# Antibody substitutions against a MoaD/ThiS family protein

The target is a bacterial MoaD/ThiS family protein: MNDTVDQTVEVKVELFGRARIAADRREVTVVVPNRAGARDVAAALLESCPELEGLAVLEDGSGLLESYTLNLNGTTFIGESPVPIEPGDTLLLFSSQAGG

The starting antibody Fv, with its heavy (H:) and light (L:) chains each numbered sequentially, is: VH: QVQLQQSDAELVKPGASVKISCKASGYIFTIYLMHWVKQKPEQGLEWIGYIYPDDGYTKYNEKFKGKATLTADKSSSTAYMQLNSLTSEDSAVYFCKMDNLYYWGQGTTLTVSS VL: DIVMTQSQKFMSTSLGNRVSVTCKASQNIDDDLAWFQQKPGQSPKTLIYSASTRHSGVPDRFTGSGSGTDFTLTINNVQSEDLAEYFCQQDDTLPWTFGGGTKLEIK

In silico complex, binder last:
């Protein structure tokens, strides 16, 4: 098997604030690379939940709006640098003042 | 400890209005949607709507548009539901319910009696 | 609207038994299903959310299973305090809707 085949994982993204409202769902399931950064998650969110375009996800799908923050399992903020994503992980998408 | 404390039971006449409160504690009030649910004896549960306390955005079940008005006061961490033009069909127990964390208030009994 | 059907309105059992309460959705709701317990004269308490995740403080004898349209709440080793009505609710599609309830009686 060729190891250049992308490996992906299904992961749940729990939605808060206006993203929660726009989606009309508490969470969505997305498919991301098994090492993913905020841009990867944003693209996957746009695919699974187009209601987030121009709200939590930039219109071109290239990333999250500046007012949104992504967290892995409530323990690790996800920025531009990819991090490992495992089956059973939960991502949290907040609409608030990051760094508080 | 998350707690949703609702106002006391109400006995009101047909045609009146009532405002039921739900005071939240033990979490950041503005982060979660607050739902309202109606329960009639032997008839089950109905979702009325929700409010997002941060900015006051509301969403209603079409069945309750015009009947219920949802508001929130961030400074007191209190959500409110006003019911207008009351009839006997509005006699029920009303609950507030927190989104995502699934906590319920203790309920407020409304009796509409002529 | 998504119709949530609990076909068993009443169930009767004995202490220590295993019972299953069922809930069927009229369309796919993934795992967006919660179970509530309501004892007489009390407010509902959340038992299970996301179909199978036990809420804080809920004994492990309560388990939820299923996805899509068919869901089950299983109560193992039924205790006297389990005398209650059990409701399912979907939170997949507006308006959010509830099942009609299943009353569990203990002989």
């Amino acid at each position: 098997m060729n190891d250049t085949v992308d490996q992906t994982v299904e992961v749940k993204v729990e939605l808060f604030g206006r993203a929660r409202i726009a989606a009309d769902r508490r969470e969505v399931t997305v498919v991301v690379p098994n090492r993913a950064g905020a841009r990867d998650v944003a693209a996957a969110l746009l695919e699974s939940c187009p209601e987030l375009e121009g709200l939590a996800v930039l219109e071109d799908g290239s990333g999250l709006l500046e007012s949104y923050t992504l967290n892995l399992n409530g323990t690790t903020f996800i920025g531009e640098s990819p991090v490992p994503i495992e089956p059973g992980d939960t991502l949290l998408l907040f609409s608030s003042q990051a760094g508080g | 400890q998350v707690q949703l404390q609702q106002s006391d039971a109400e006995l009101v006449k047909p045609g009146a209005s009532v405002k039921i409160s739900c005071k939240a504690s033990g979490y950041i009030f503005t982060i979660y949607l607050m739902h309202w649910v109606k329960q009639k004896p032997e008839q089950g549960l109905e979702w009325i709507g929700y409010i997002y306390p941060d900015d006051g955005y509301t969403k209603y079940n079409e069945k309750f548009k015009g009947k219920a008005t949802l508001t929130a006061d961030k400074s007191s961490s209190t959500a409110y539901m006003q019911l207008n033009s009351l009839t006997s069909e509005d006699s029920a127990v009303y609950f507030c319910k927190m989104d995502n964390l699934y906590y319920w208030g203790q309920g407020t009994t409304l009796t509409v009696s002529s | 609207d998504i119709v949530m059907t609990q076909s068993q309105k009443f169930m009767s059992t004995s202490l220590g038994n295993r019972v299953s309460v069922t809930c069927k959705a009229s369309q796919n709701i993934d795992d967006d299903l919660a179970w509530f317990q309501q004892k007489p004269g009390q407010s509902p308490k959340t038992l299970i959310y996301s179909a199978s995740t036990r809420h804080s403080g809920v004994p492990d004898r309560f388990t939820g299973s299923g996805s899509g349209t068919d869901f089950t709440l299983t109560i193992n080793n039924v205790q006297s305090e389990d005398l209650a009505e059990y409701f399912c609710q979907q939170d997949d599609t507006l308006p959010w809707t509830f099942g009609g309830g299943t009353k569990l009686e203990i002989k």

Every structure and effect described here comes from a computational prediction, and none has been measured.

1. The H:Y57D substitution is predicted to be strongly detrimental. In CDR-H2, the tyrosine packs against R18 and I21 on a target helix (target residues carry no prefix). With aspartate, the complex has no reliable pose. A negative charge might seem a good partner for R18, but it probably cannot replace the broad surface of the ring.

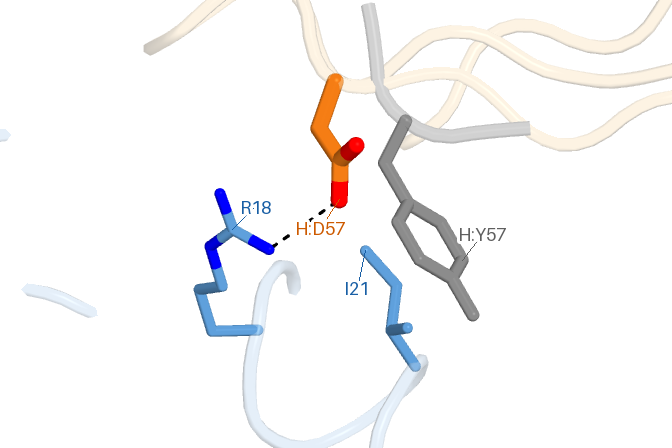
H:Y57D beside R18 and I21, with the old side chain in gray, the new one in orange and target residues in blue. The close-ups each come from a single predicted structure, whose polar contacts are dashed; the text goes by what most predictions agree on, which may be fewer bonds.

2. The forecast for H:L33F is sharply reduced affinity. This CDR-H1 leucine rests against R20 and I21, and the phenylalanine variant cannot be placed with confidence. Both side chains are hydrophobic, so the likely problem is fitting a larger, rigid ring into the same space.

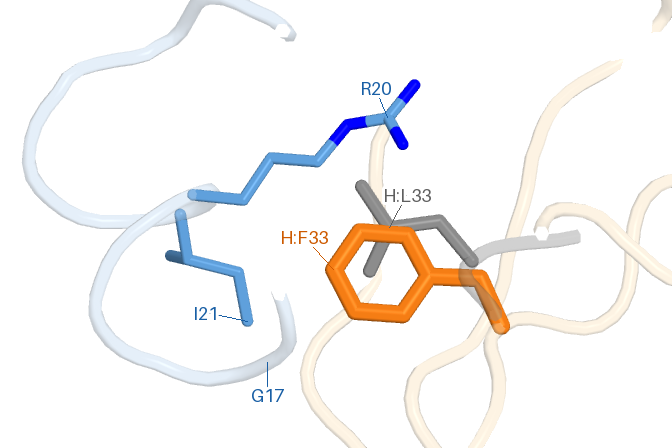
H:L33F with target residues G17, R20 and I21.

3. Next to the best design so far, still the starting one, L:D31W is predicted to bind about equally well. The CDR-L1 aspartate only grazes K12, and tryptophan finds no lasting contact. Elsewhere, H:N100 loses its hydrogen bond to E14 at no evident cost. The substitution is set aside.

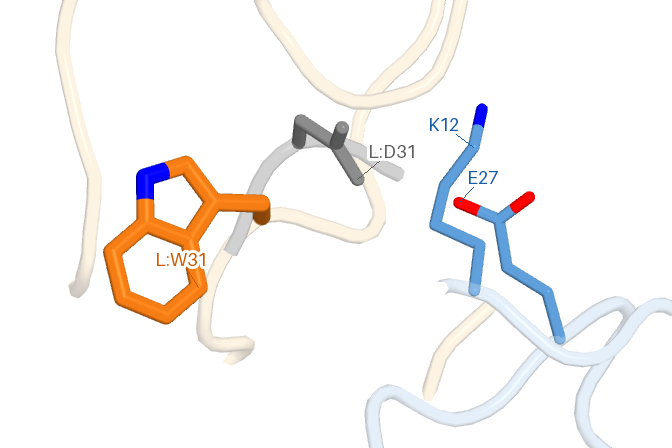
L:D31W with target residues K12 and E27.

4. The H:N100L variant comes out as detrimental in the prediction. The CDR-H3 asparagine hydrogen-bonds to E14 and packs against R26, while leucine leaves the binding pose uncertain. It is similar in size but has no polar group, which may suit these charged neighbours poorly.

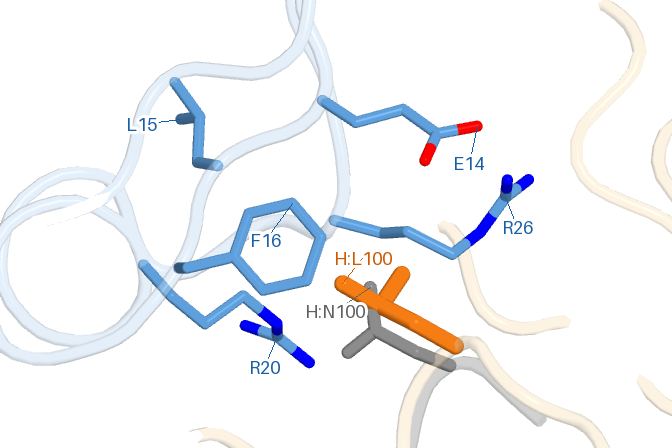
H:N100L with target residues E14, L15, F16, R20 and R26.

5. For L:D92A, the expected effect on affinity is neutral. The CDR-L3 aspartate just brushes D24, and alanine brushes D24 and R25, while H:N100 picks up some packing against E14. Neither side chain appears to contribute much in this setting, and the starting design stays.

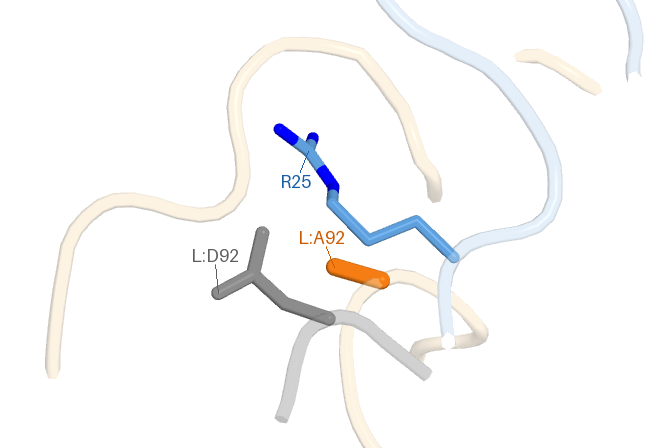
L:D92A with target residue R25.

6. Compared with the best design so far, L:W96Y is predicted to bind better. The CDR-L3 tryptophan hardly reaches R20, whereas tyrosine hydrogen-bonds to both R20 and the backbone of D24. It keeps an aromatic ring and adds a hydroxyl that can donate and accept hydrogen bonds, a plausible source of the gain. The substitution is carried forward.

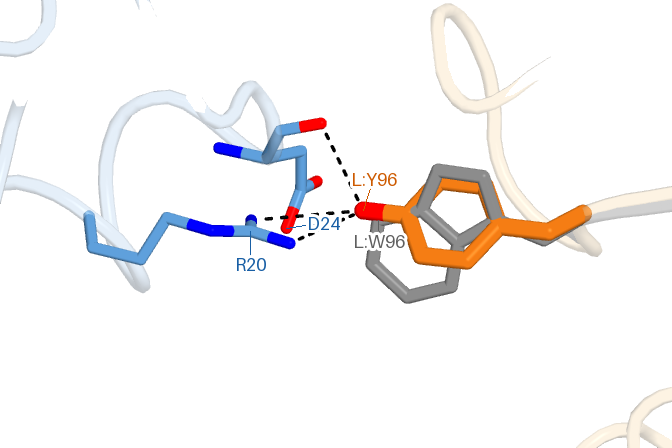
L:W96Y with target residues R20 and D24.

7. The L:D92R variant is computed to be beneficial. In the design carrying L:Y96, the aspartate forms a salt bridge with R25. Arginine gives that up and packs against R25, bringing two positive charges close together. Arginines can stack on one another, but the contacts do not readily explain why this beats a salt bridge. L:R92 joins L:Y96 in the best design so far.

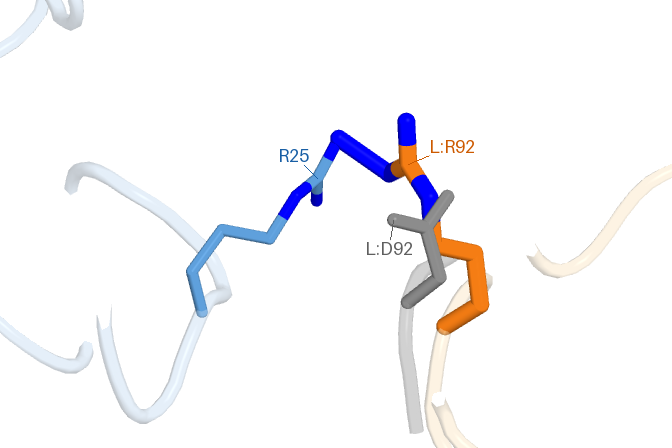
L:D92R with target residue R25.

8. The prediction for H:Y52W is a large loss of affinity. The CDR-H2 tyrosine lies against G17 and I21, and tryptophan keeps both contacts and adds R18. However, H:Y57 loses its packing on R18 and L:Y96 its hydrogen bond to D24. L:D31 gains a salt bridge with K12, but it and L:D32 now sit near the like-charged E27. The bigger ring seems to shift the whole interface.

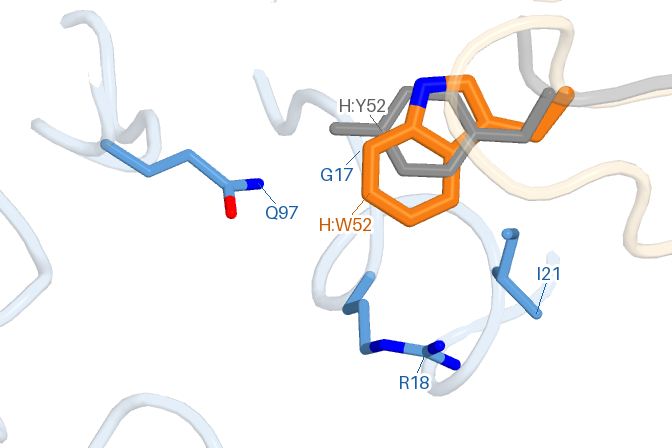
H:Y52W with target residues G17, R18, I21 and Q97.

9. Relative to the best design so far, H:D99L is expected to bind far worse. This CDR-H3 aspartate forms salt bridges with R20 and R26, and its backbone hydrogen-bonds to R26. The leucine variant has no dependable pose, probably because the two arginines lose the negative charge they share.

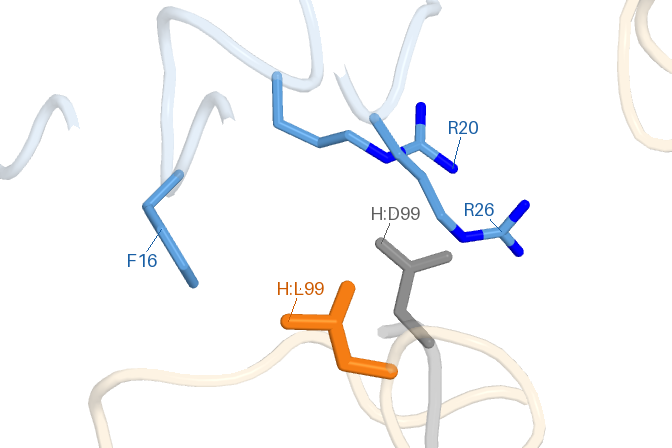
H:D99L, laid onto the earlier design's pose, with target residues F16, R20 and R26.

10. The modelled verdict on L:Y96L is detrimental. Tyrosine hydrogen-bonds to D24, while leucine makes no consistent contact with the target. L:R92 also stops packing on R25, L:D32 moves near E27, and L:D31 gains a salt bridge with K12. Since tyrosine outperforms both tryptophan and leucine, its hydroxyl and reach probably matter more than hydrophobic bulk.

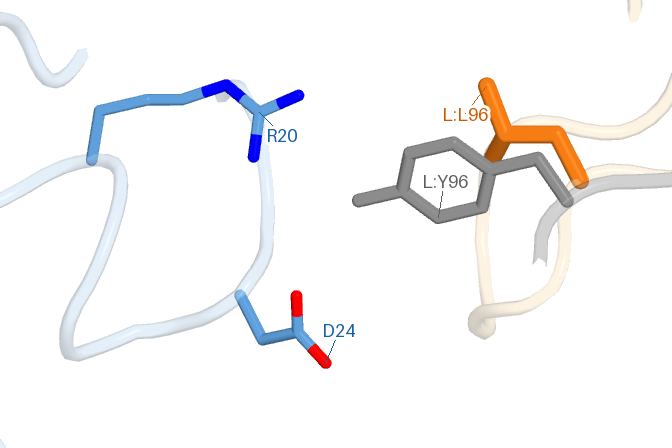
L:Y96L with target residues R20 and D24.

11. H:D99G is predicted to lower affinity steeply. Glycine removes the side chain that bridges R20 and R26, and no trustworthy pose emerges. It may also loosen the loop, but with leucine faring similarly, the missing carboxylate is the simplest common explanation.

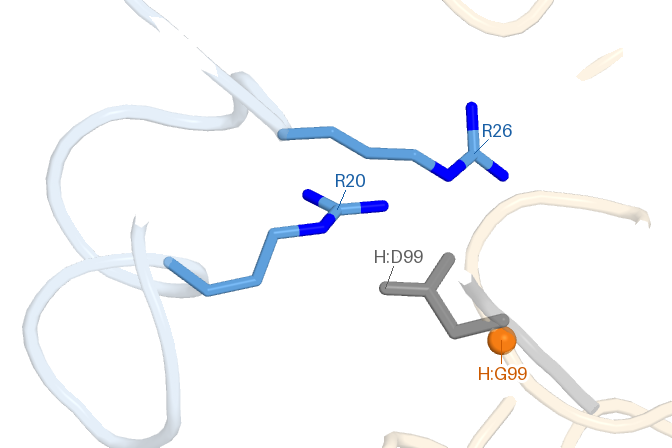
H:D99G, laid onto the earlier design's pose, with target residues R20 and R26.

12. Against the best design so far, H:N100E is modelled as binding worse. At this stage the asparagine packs against R26. Glutamate keeps that contact but brings a negative charge close to E14, which likely repels it. Together with step 4, this suggests a preference for a polar, uncharged side chain.

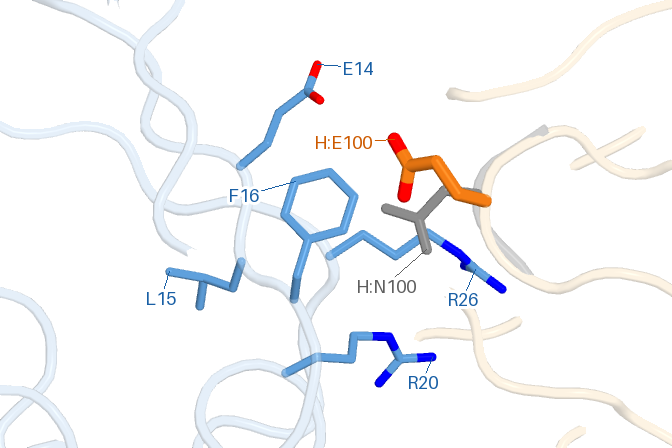
H:N100E with target residues E14, L15, F16, R20 and R26.

13. The H:Y52K substitution is computed to be highly detrimental. The tyrosine's packing on G17 and I21 gives way to an uncertain pose. Lysine lacks a flat face and would carry a positive charge toward R18. With tryptophan also disfavored, this spot appears to suit a ring of about tyrosine's size.

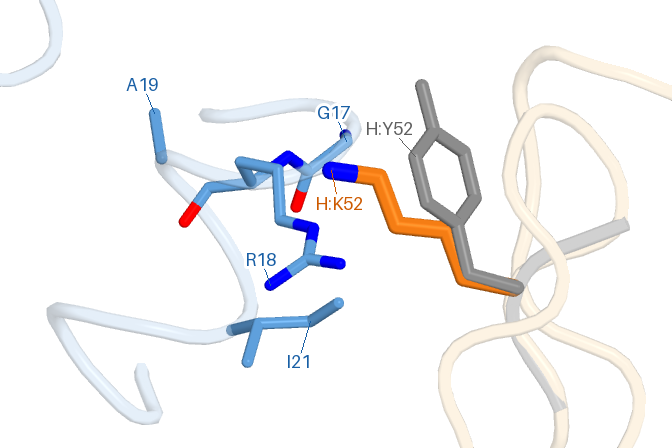
H:Y52K, laid onto the earlier design's pose, with target residues G17, R18, A19 and I21.

14. The forecast for L:L94S is much higher affinity. The CDR-L3 leucine merely packs against D24, whereas serine hydrogen-bonds to it through both side chain and backbone. Salt bridges also appear between H:K59 and D24, L:D30 and R25, and L:D31 and K12. A small polar residue is a more natural partner for a carboxylate and may let the neighbouring loops settle closer. L:S94 is kept alongside L:R92 and L:Y96.

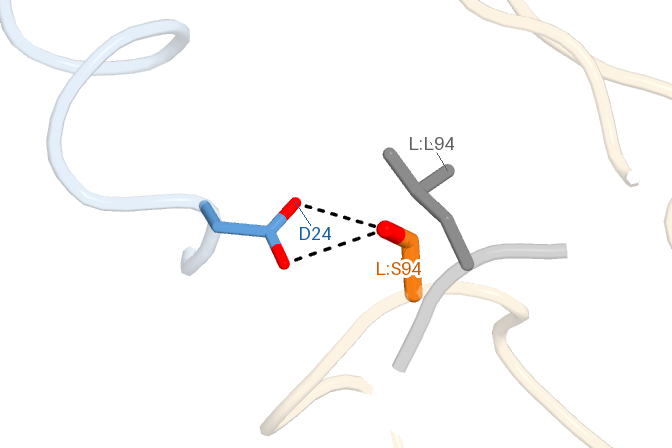
L:L94S with target residue D24.

15. Next to the best design so far, H:L33R is predicted to bind far worse. Leucine packs against R20 and I21, and with arginine the binder has no convincing placement. Positive charge beside R20 may hurt, but the result with phenylalanine suggests that this space is also too tight for larger residues.

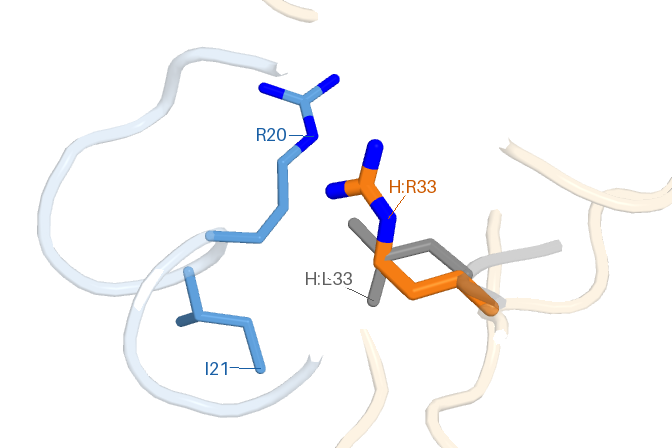
H:L33R with target residues R20 and I21.

16. The H:D54E variant is inconsequential in the prediction. Neither aspartate nor the longer glutamate holds a contact with the target from this CDR-H2 position, so the extra reach seems to buy nothing. The substitution is not retained.

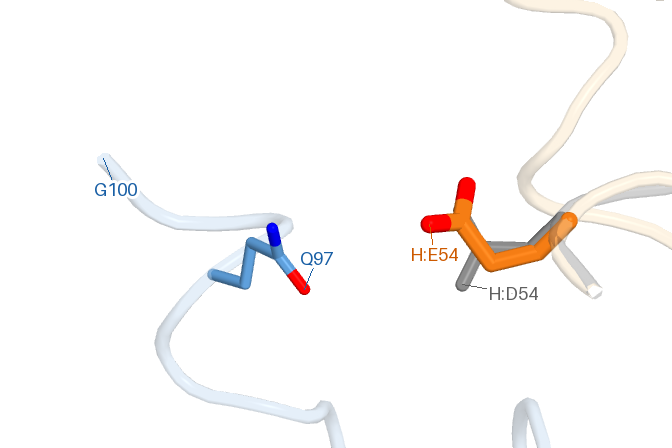
H:D54E with target residues Q97 and G100.

The best design overall comes from step 14 and combines L:W96Y, L:D92R and L:L94S, all in CDR-L3. It has a confidently modelled interface and is predicted to bind far better than the starting antibody.

Its sequence is: VH: QVQLQQSDAELVKPGASVKISCKASGYIFTIYLMHWVKQKPEQGLEWIGYIYPDDGYTKYNEKFKGKATLTADKSSSTAYMQLNSLTSEDSAVYFCKMDNLYYWGQGTTLTVSS VL: DIVMTQSQKFMSTSLGNRVSVTCKASQNIDDDLAWFQQKPGQSPKTLIYSASTRHSGVPDRFTGSGSGTDFTLTINNVQSEDLAEYFCQQDRTSPYTFGGGTKLEIK

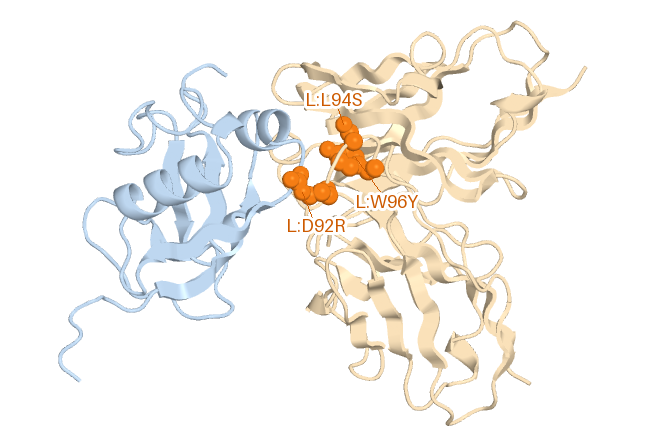
The final complex, with the target in pale blue, the binder in pale orange and side chains that differ from the start as orange spheres.

On the target's F16 to I21 stretch, the predictions favor closely fitted nonpolar surfaces: leucine at H:33 and tyrosines at H:52 and H:57. They disfavor charged replacements at all three positions, and larger rings at H:33 and H:52. H:I31 and H:Y32 cover F16, H:Y50 packs on I21, and H:D55 pairs with R18, although none of these was varied.

Around R20 and R26, the predictions favor keeping the carboxylate at H:99, with L:D91 offering R26 another. Beside E14, H:100 does better as asparagine than as a hydrophobic or acidic residue.

At the D24 and R25 loop, they favor well-placed hydroxyls, with serine at L:94 and tyrosine at L:96, over leucine at either position. Arginine is favored at L:92 despite neighbouring R25, so charge alone is an incomplete guide. Adding bulk or length at the margins, as at L:31 and H:54, brings no predicted benefit.